# Minibinder variants against phosphoglycerate mutase

The target is 2,3-diphosphoglycerate-dependent phosphoglycerate mutase from Alteromonadales.

Target sequence: MKTTLYLARHGQTKWNKVQRFQGQLDSNLTQVGKQQSEQLALSLANQQIDLIVSSTLGRAVDSALICQRILNTPIARLNDLTERDLGSWQGQYIAAIKSDENYHEILHQFTEITPPSGESAISCGSRIYQALKELANNHCNKNILVIFHGEALRCFLAKLGHNSTDNAYELFDNACLLPLTYRHDDDSFQLAR

Starting minibinder: SSAWAEFLEVLLEHLARQIAATERIIAAEPSEDSREALEIYQKLYRRVYRAREKEKERIRRAQ

Computed backbone of the complex, before any changes:
Amino acid sequence: MKTTLYLARHGQTKWNKVQRFQGQLDSNLTQVGKQQSEQLALSLANQQIDLIVSSTLGRAVDSALICQRILNTPIARLNDLTERDLGSWQGQYIAAIKSDENYHEILHQFTEITPPSGESAISCGSRIYQALKELANNHCNKNILVIFHGEALRCFLAKLGHNSTDNAYELFDNACLLPLTYRHDDDSFQLAR
Amino acid sequence: SSAWAEFLEVLLEHLARQIAATERIIAAEPSEDSREALEIYQKLYRRVYRAREKEKERIRRAQ
Repeated sequence: MKTTLYLARHGQTKWNKVQRFQGQLDSNLTQVGKQQSEQLALSLANQQIDLIVSSTLGRAVDSALICQRILNTPIARLNDLTERDLGSWQGQYIAAIKSDENYHEILHQFTEITPPSGESAISCGSRIYQALKELANNHCNKNILVIFHGEALRCFLAKLGHNSTDNAYELFDNACLLPLTYRHDDDSFQLAR
Repeated sequence: SSAWAEFLEVLLEHLARQIAATERIIAAEPSEDSREALEIYQKLYRRVYRAREKEKERIRRAQ
């Protein structure tokens, strides 16, 4: 018995385009971001997508609604799929934060260190892991499109042991897609091909 | 490690499928925004490809 999760980052937003941290804050999809969401859904047209689940943040909801109109699939939201809380870094330009002595550890590694008033990579990874495990357990033998966030995806993959010492977070650009299989008999996630 | 290189290989395969699907969409209904989205996927493919090659070289050096 298995559940397939098609993990995807929401489409490009205005703050992505100007390189501002979002975290728990939000900005609107750009026209390119809407096209990315449309093209993501069309790339899955030959898959049997049974459910679309999104983070509750507006950029993820809006991406999911575009996908839903194309795939004609039921949609739900999960609050535990929201982006890593980046605390006081939220709303700031990346260039202004890059000189912070903890920048590399916070955004490139999998540790307990937090942005001020924010969430650690380990805590974020655990939160996403539990949310995706619960989702999969509630939908045996289903294919689910999950639309959420880049840092959340990085932290989740790091929790699974899929982490690089070099710029791994740059690999999860807007609307990137990563299928995983959840095996119900051993409660494990595996890369899907 | 070989696990990370395998992850990057899987990611490249999915990106290639997304690029092919996007190319078909553009052929049927071209727009400037859809072409820009294709360029973003192509740039992402190149970044992931370079990351895989870097990891393969790191593994070779460790042997």

The structures and binding effects described here, however plausible, are computed predictions and have not been measured.

## Variant 1: p.His14Asn

After p.His14Asn, the binder is predicted to hold the target about as tightly as the template does (the template is the best design so far, here the starting one). In binder helix 1, His14 rests against target Pro179 and Arg193 and hydrogen-bonds to the Ala192 backbone. Asn14 instead contacts target Leu177 and bonds to its backbone, while binder Ala21 leaves target Ser43. The new bond may compensate for the old. The template keeps His14.

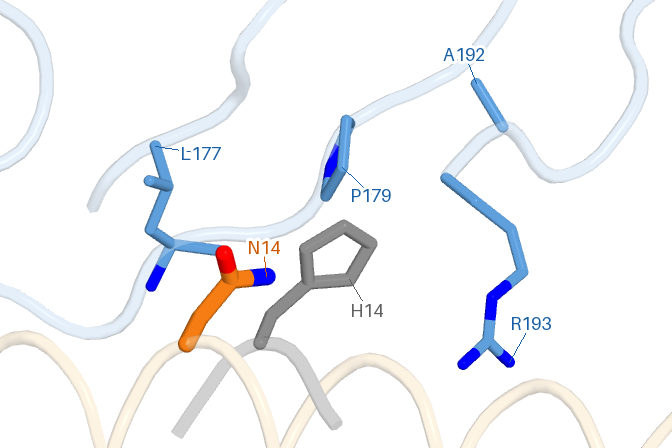
The p.His14Asn site, with the old side chain gray, the new one orange, and target Leu177, Pro179, Ala192 and Arg193 blue. Dashes in these pictures mark polar contacts in a single prediction; the text follows the consensus of the predictions, so the two can differ.

## Variant 2: p.Phe7Asn

With p.Phe7Asn, affinity for the target is expected to decrease sharply. Binder Phe7, in helix 1, sits in a hydrophobic patch formed by target Leu157, Phe172, Leu178 and Leu191. The variant cannot be placed reliably on the target, probably because a small polar amide covers this patch poorly and is costly to remove from water. Phe7 stays.

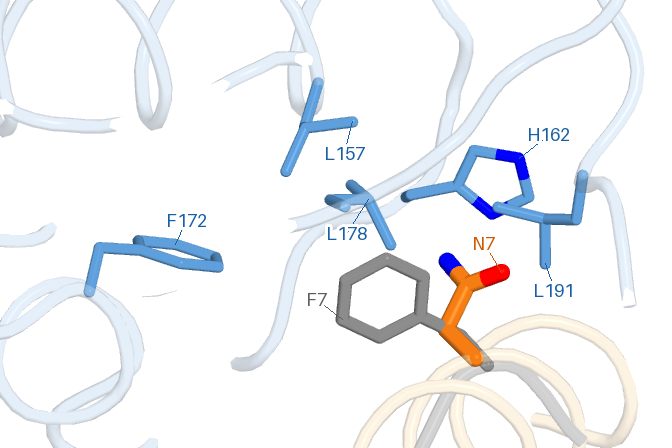
The p.Phe7Asn variant laid onto the template's pose, beside target Leu157, Phe172, Leu178 and Leu191.

## Variant 3: p.His14Phe/p.Arg17Asn

The modelled grip of the p.His14Phe/p.Arg17Asn variant on the target loosens. Binder Phe14 touches target Leu177, but its ring cannot make histidine's hydrogen bond. Binder Arg17 only grazes target Arg193, and Asn17 finds no lasting partner. The binder shifts, taking Trp4 away from target Asn163 and Ser164, and Phe7 away from target Leu157. The missing bond may contribute, although neither substitution is tested alone. Both are dropped.

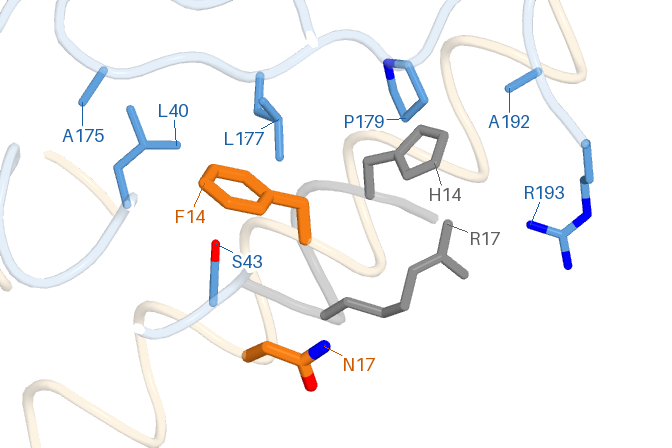
The p.His14Phe/p.Arg17Asn sites, with target residues including Leu177, Pro179, Ala192 and Arg193.

## Variant 4: p.Ala3Lys

Versus the template, the p.Ala3Lys variant is predicted to be a much stronger binder. Ala3, near the start of binder helix 1, has no stable contact with the target. Lys3 lies along target Gly161 and His162 and hydrogen-bonds to the Leu160 backbone. Its longer reach appears to extend the interface, outweighing a lost contact between binder Val48 and target Leu171. Lys3 enters the template.

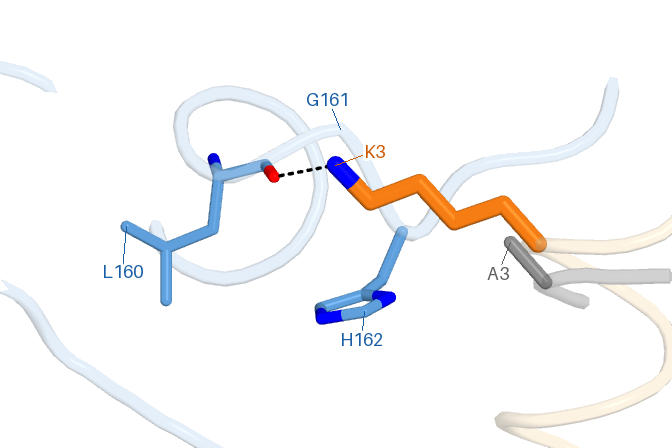
The p.Ala3Lys site beside target Leu160, Gly161 and His162.

## Variant 5: p.Ile25Arg

After p.Ile25Arg, the modelled binder holds on far more loosely than the template does. Ile25, late in binder helix 1, leans on Gln39 and Leu42 of a target helix, whereas Arg25 keeps only Leu42. Binder Ala21 and Tyr41 also lose target Ser43 and Ala175, respectively. A compact hydrophobic side chain may seat the helices together better than a long, charged one. Ile25 stays.

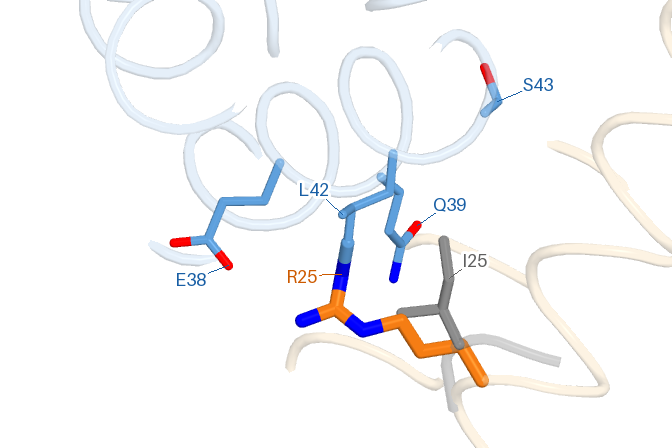
The p.Ile25Arg site facing target Glu38, Gln39, Leu42 and Ser43.

## Variant 6: p.Phe7Leu

With p.Phe7Leu, affinity is expected to increase. Binder Leu7 retains phenylalanine's contacts with target Leu157, His162, Leu178 and Leu191 and gives up Phe172. Leucine preserves the hydrophobic character that suits this patch and may fit more easily, but the contacts alone do not explain the gain. Leu7 joins Lys3 in the template.

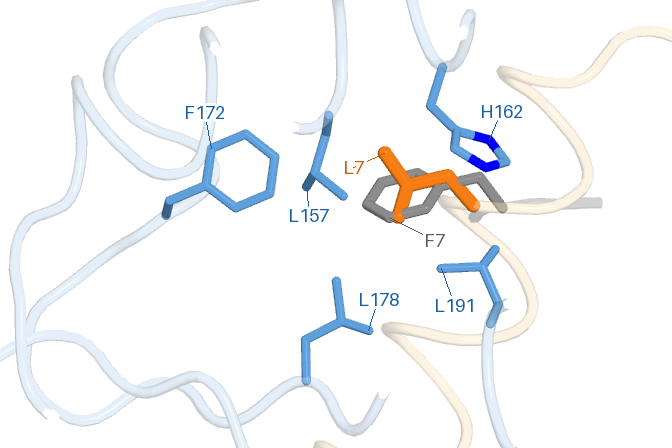
The p.Phe7Leu site among target Leu157, His162, Phe172, Leu178 and Leu191.

## Variant 7: p.His14Asn

On the current template, the predicted grip of the p.His14Asn variant loosens. Binder Asn14 keeps target Pro179 but loses Arg193 and the Ala192 backbone bond. Binder Arg17 and Tyr41 also lose their hydrogen bonds to the target backbone at Arg193 and Ala175. Unlike in variant 1, no replacement bond to target Leu177 forms, which may be why the same substitution now carries a cost. His14 stays.

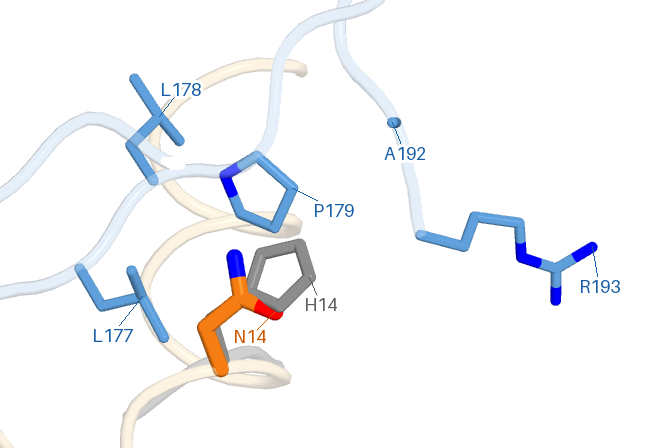
The p.His14Asn site with target Leu177, Leu178, Pro179, Ala192 and Arg193.

## Variant 8: p.Asp33Asn

Versus the template, the p.Asp33Asn variant is predicted to be an equally good binder. In binder helix 2, Asp33 and Asn33 both touch target Gln31 and Val32. The side chains are similar in shape, so the negative charge seems to contribute little here. The template keeps Asp33.

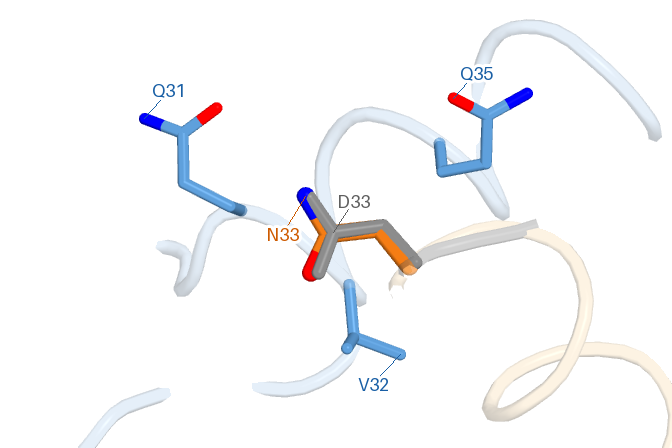
The p.Asp33Asn site near target Gln31, Val32 and Gln35.

## Variant 9: p.His14Asn/p.Ile25Arg

After p.His14Asn/p.Ile25Arg, the binder is expected to hold on more loosely than the template does. Binder Asn14 exchanges histidine's contacts for a bond to the backbone of target Leu177. Binder Arg25 leaves target Gln39 and Leu42 to form a salt bridge with Glu38. Elsewhere, binder Arg17 loses its bond to target Arg193, and binder Tyr41 no longer rests on target Ala175. The new polar pairings apparently do not repay these losses, and neither substitution is kept.

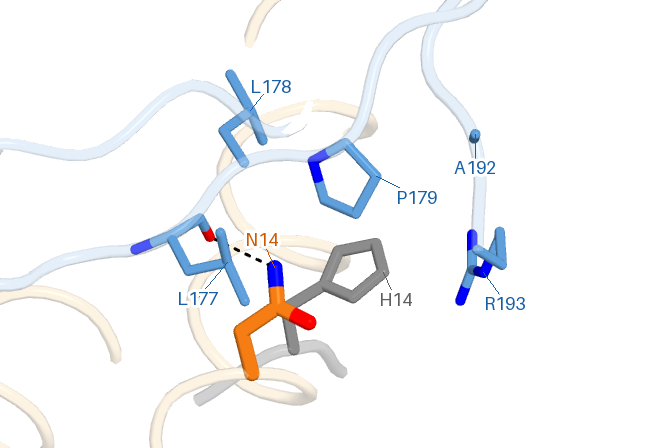
The p.His14Asn site in this double variant, with target Leu177, Pro179, Ala192 and Arg193.

## Variant 10: p.Val10Asp

With p.Val10Asp, predicted affinity decreases steeply. Val10, in binder helix 1, lies against target Leu191 and Arg193, and the variant yields no dependable bound arrangement. Despite the nearby arginine, a carboxylate is probably costly to bury beside the hydrophobic patch. Aspartate also tends to destabilize helices. Val10 stays.

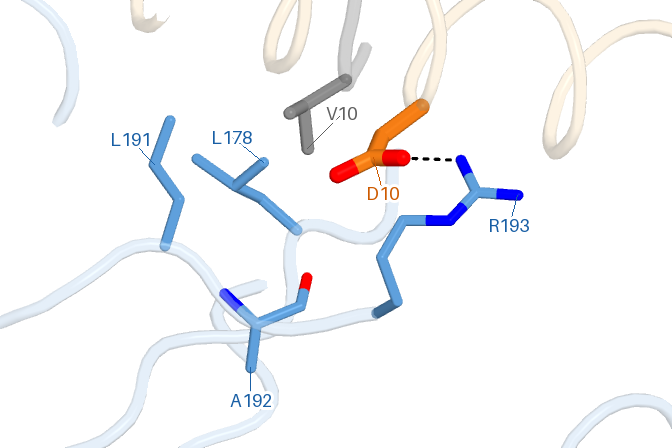
The p.Val10Asp site with target Leu178, Leu191, Ala192 and Arg193.

## Variant 11: p.Ile25Arg/p.Asp33Asn

The computed grip of the p.Ile25Arg/p.Asp33Asn variant loosens greatly. Binder Arg25 keeps target Gln39 and Leu42 this time, while binder Asn33 keeps target Gln31 but loses Val32. Binder Leu11 gains target Leu178, and binder Tyr41 loses its bond to the backbone of target Ala175.

These modest changes do not explain so large a drop. Arg25 is the likelier cause, since p.Asp33Asn alone is neutral and every variant carrying Arg25 fares worse. The template is unchanged.

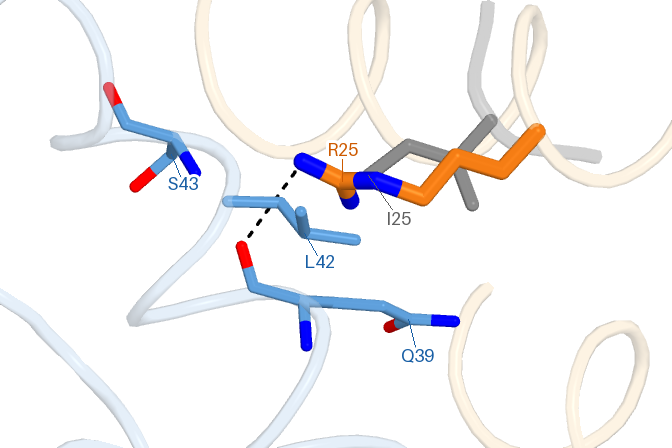
The p.Ile25Arg site in this double variant, with target Gln39, Leu42 and Ser43.

## Variant 12: p.Ala37Leu/p.Leu44Gly

Versus the template, the p.Ala37Leu/p.Leu44Gly variant is predicted to be the stronger binder. Both positions lie in binder helix 2. Where Ala37 only skims the target helix, Leu37 settles against target Val32, Gln35 and Gln36, plausibly filling a gap. Gly44 gives up leucine's packing against target Leu171 and Asp173, leaving just a faint contact with Asp173.

Contacts along helix 1 change too. Binder Val10 gains target Leu178, binder Leu11 gains target Phe172, and binder His14 bonds to the backbone of target Ala175. Binder Lys3 loses its hydrogen bonds to target Leu160 and His162 and its contact with Gly161. The benefit cannot be assigned to either substitution alone, and both enter the template.

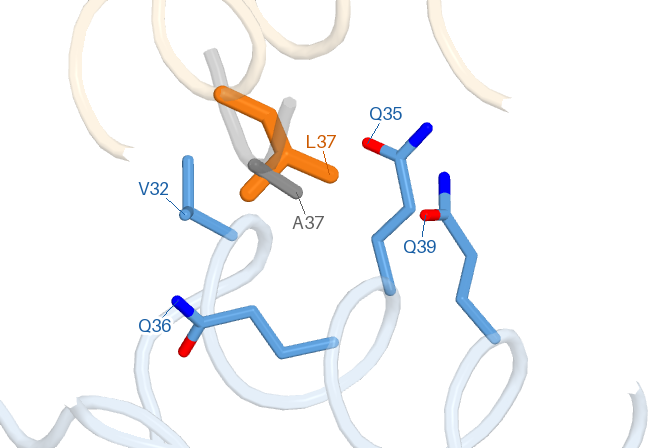
The p.Ala37Leu site against target Val32, Gln35, Gln36 and Gln39.

## Variant 13: p.Leu7Tyr

After p.Leu7Tyr, the modelled binder holds on about as tightly as the template does. Binder Leu7 now touches target Leu157 and Leu178. Tyr7 keeps these, adds target His162, Leu180 and Leu191, and hydrogen-bonds to His162, while binder Trp4 gains target Leu157. The added contacts bring no clear benefit, perhaps because burying a larger ring and its hydroxyl has an offsetting cost. Leu7 stays.

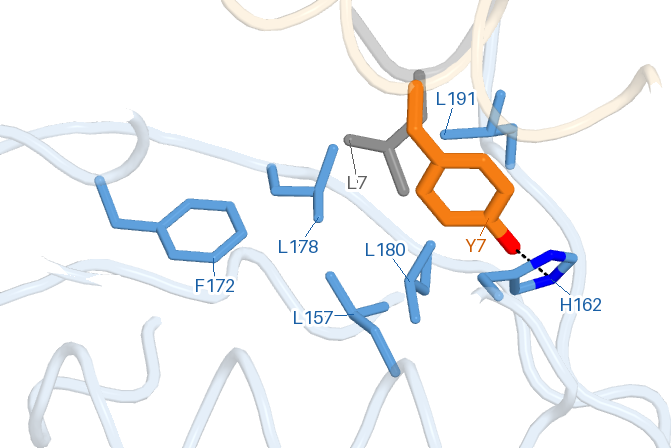
The p.Leu7Tyr site among target Leu157, His162, Leu178, Leu180 and Leu191.

## Variant 14: p.Leu11Tyr

With p.Leu11Tyr, affinity is expected to decrease substantially. Leu11, in binder helix 1, rests on target Phe172. Tyr11 keeps that contact, reaches target Cys176 and bonds to the Leu171 backbone. Binder Lys3 and Leu7 gain interactions with target His162, but binder Leu7 and Val10 both lose target Leu178. Binder His14 trades its bond to target Ala175 for contact with Pro179. The bulky ring may lever its neighbours away from the target strand. Leu11 stays.

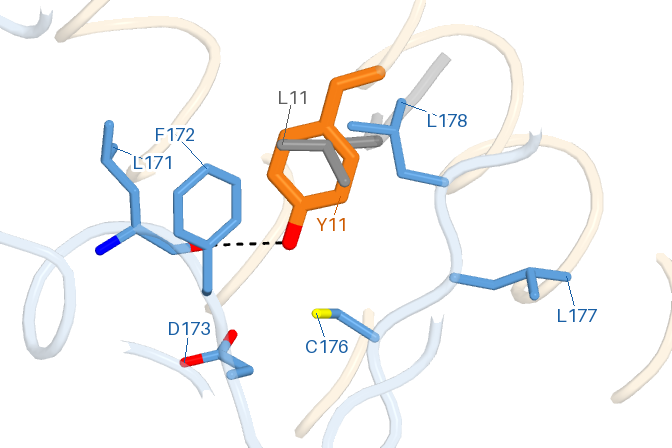
The p.Leu11Tyr site with target Leu171, Phe172, Cys176 and Leu178.

## Variant 15: p.Ser34Thr

The predicted grip of the p.Ser34Thr variant neither tightens nor loosens. In binder helix 2, Ser34 and Thr34 each hydrogen-bond to target Gln35. Threonine, with its extra methyl group, also lies against that glutamine, apparently to little effect. The template keeps Ser34.

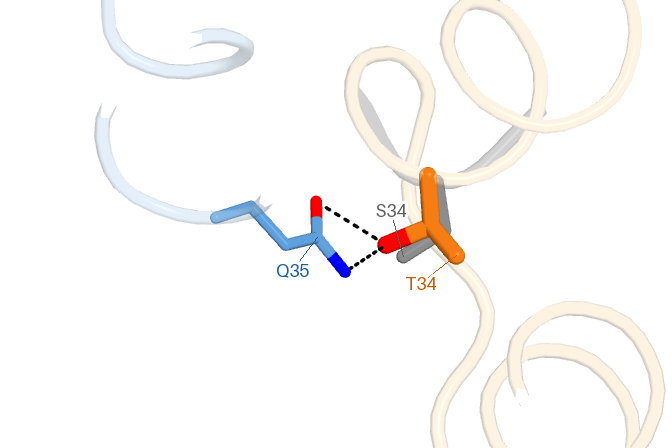
The p.Ser34Thr site beside target Gln35.

## Variant 16: p.Val48Trp

Versus the template, the p.Val48Trp variant is computed to be a far weaker binder. Val48, in binder helix 2, touches target Leu171, and Trp48 adds a hydrogen bond to that residue's backbone. Binder Leu7, Leu11 and Ile25 gain target His162, Leu178 and Gln39, respectively. However, binder His14 loses its bond to target Ala175 and its contact with Cys176, and binder Gln18 loses its bond to target Gln39. The large indole may push these central polar groups out of alignment. Val48 stays.

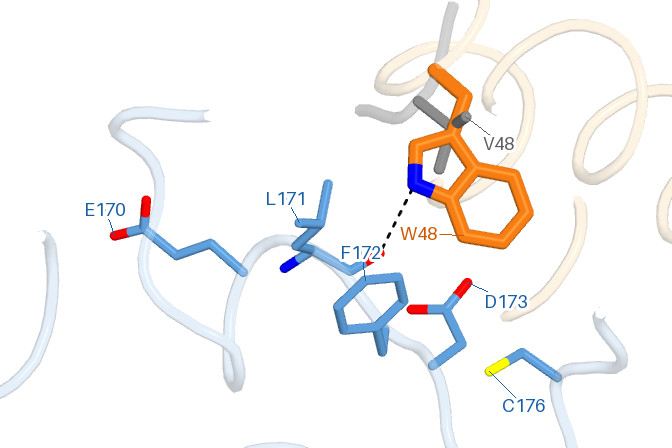
The p.Val48Trp site with target Glu170, Leu171, Phe172, Asp173 and Cys176.

## Variant 17: p.Lys3Glu

After p.Lys3Glu, the binder is predicted to hold on about as tightly as the template does. Binder Glu3 touches target His162 just as Lys3 does, although binder Gln18 loses its bond to target Gln39. Lysine's bond to target Leu160 is already absent from this template, so the remaining contact seems to depend more on reach than on charge. Lys3 stays.

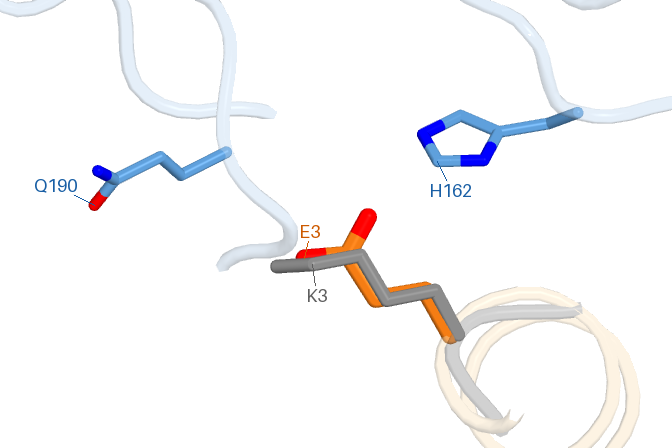
The p.Lys3Glu site near target His162 and Gln190.

## Variant 18: p.Val10Ser

With p.Val10Ser, affinity is expected to stay put. Binder Val10 sits against target Leu178 and Leu191, whereas Ser10 only brushes target Leu177, Leu178 and Pro179. Binder Leu7 gains target His162. Tolerance of serine suggests that aspartate's charge, more than the loss of valine's packing, is the problem in variant 10, though the templates differ. Val10 stays.

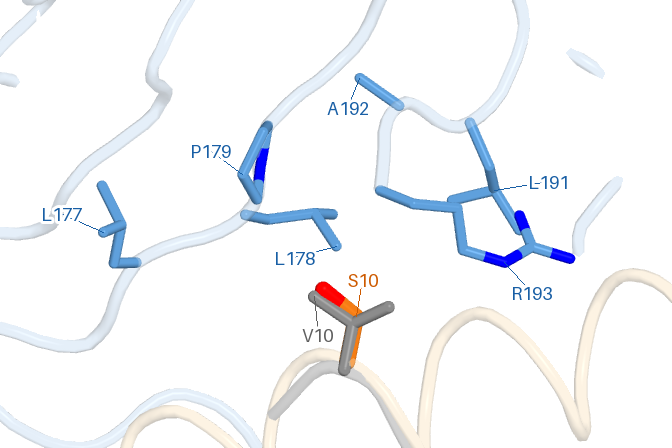
The p.Val10Ser site with target Leu177, Leu178, Pro179 and Leu191.

## Final design: p.Ala3Lys/p.Phe7Leu/p.Ala37Leu/p.Leu44Gly

The best design overall is variant 12. It is predicted to bind far more strongly than the starting minibinder, and its interface is modelled with confidence.

Final sequence: SSKWAELLEVLLEHLARQIAATERIIAAEPSEDSRELLEIYQKGYRRVYRAREKEKERIRRAQ

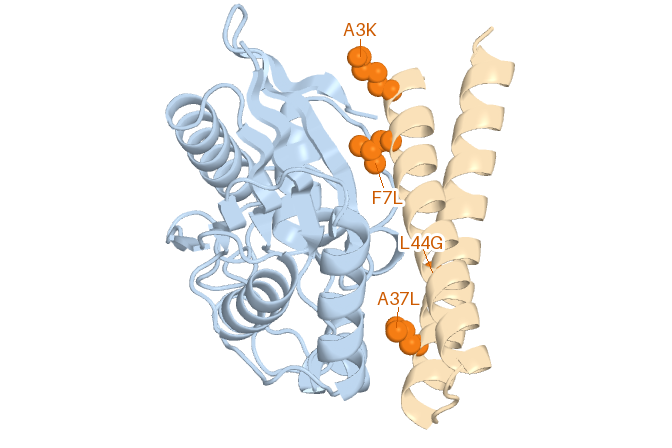
The final complex, with the target pale blue, the binder pale orange and the side chains that differ from the start as orange spheres.

## What the predictions favor for this target

Along binder helix 1, the predictions favor a hydrophobic face in which Trp4, Leu7, Leu8, Val10 and Leu11 cover target Leu157, Leu171, Phe172, Leu178 and Leu191. Binder position 7 needs a sizeable, mostly nonpolar side chain: leucine outperforms phenylalanine, and tyrosine later matches leucine. Position 10 accepts valine or serine. At position 3, a side chain long enough to reach target His162 is favored, and either charge serves in the final design. Binder His14, bonded to the target backbone, is the most dependable residue tried at its position.

Against the target helix spanning Gln31 to Ser43, the favored binder keeps Ile25 and offers hydrogen bonds from Gln18, Thr22 and a serine or threonine at position 34. Leu37 also lies here, though its benefit is seen only together with Gly44. Binder Glu36, Arg47 and Lys54 form salt bridges with target Lys17, Asp173 and Asp166, respectively, but no variant tests them.

The predictions disfavor asparagine at binder position 7, aspartate at 10, arginine at 25, tyrosine at 11 and tryptophan at 48. Those last two each add a hydrogen bond while predicted binding falls sharply, so a new local contact has to be weighed against what the rest of the interface loses.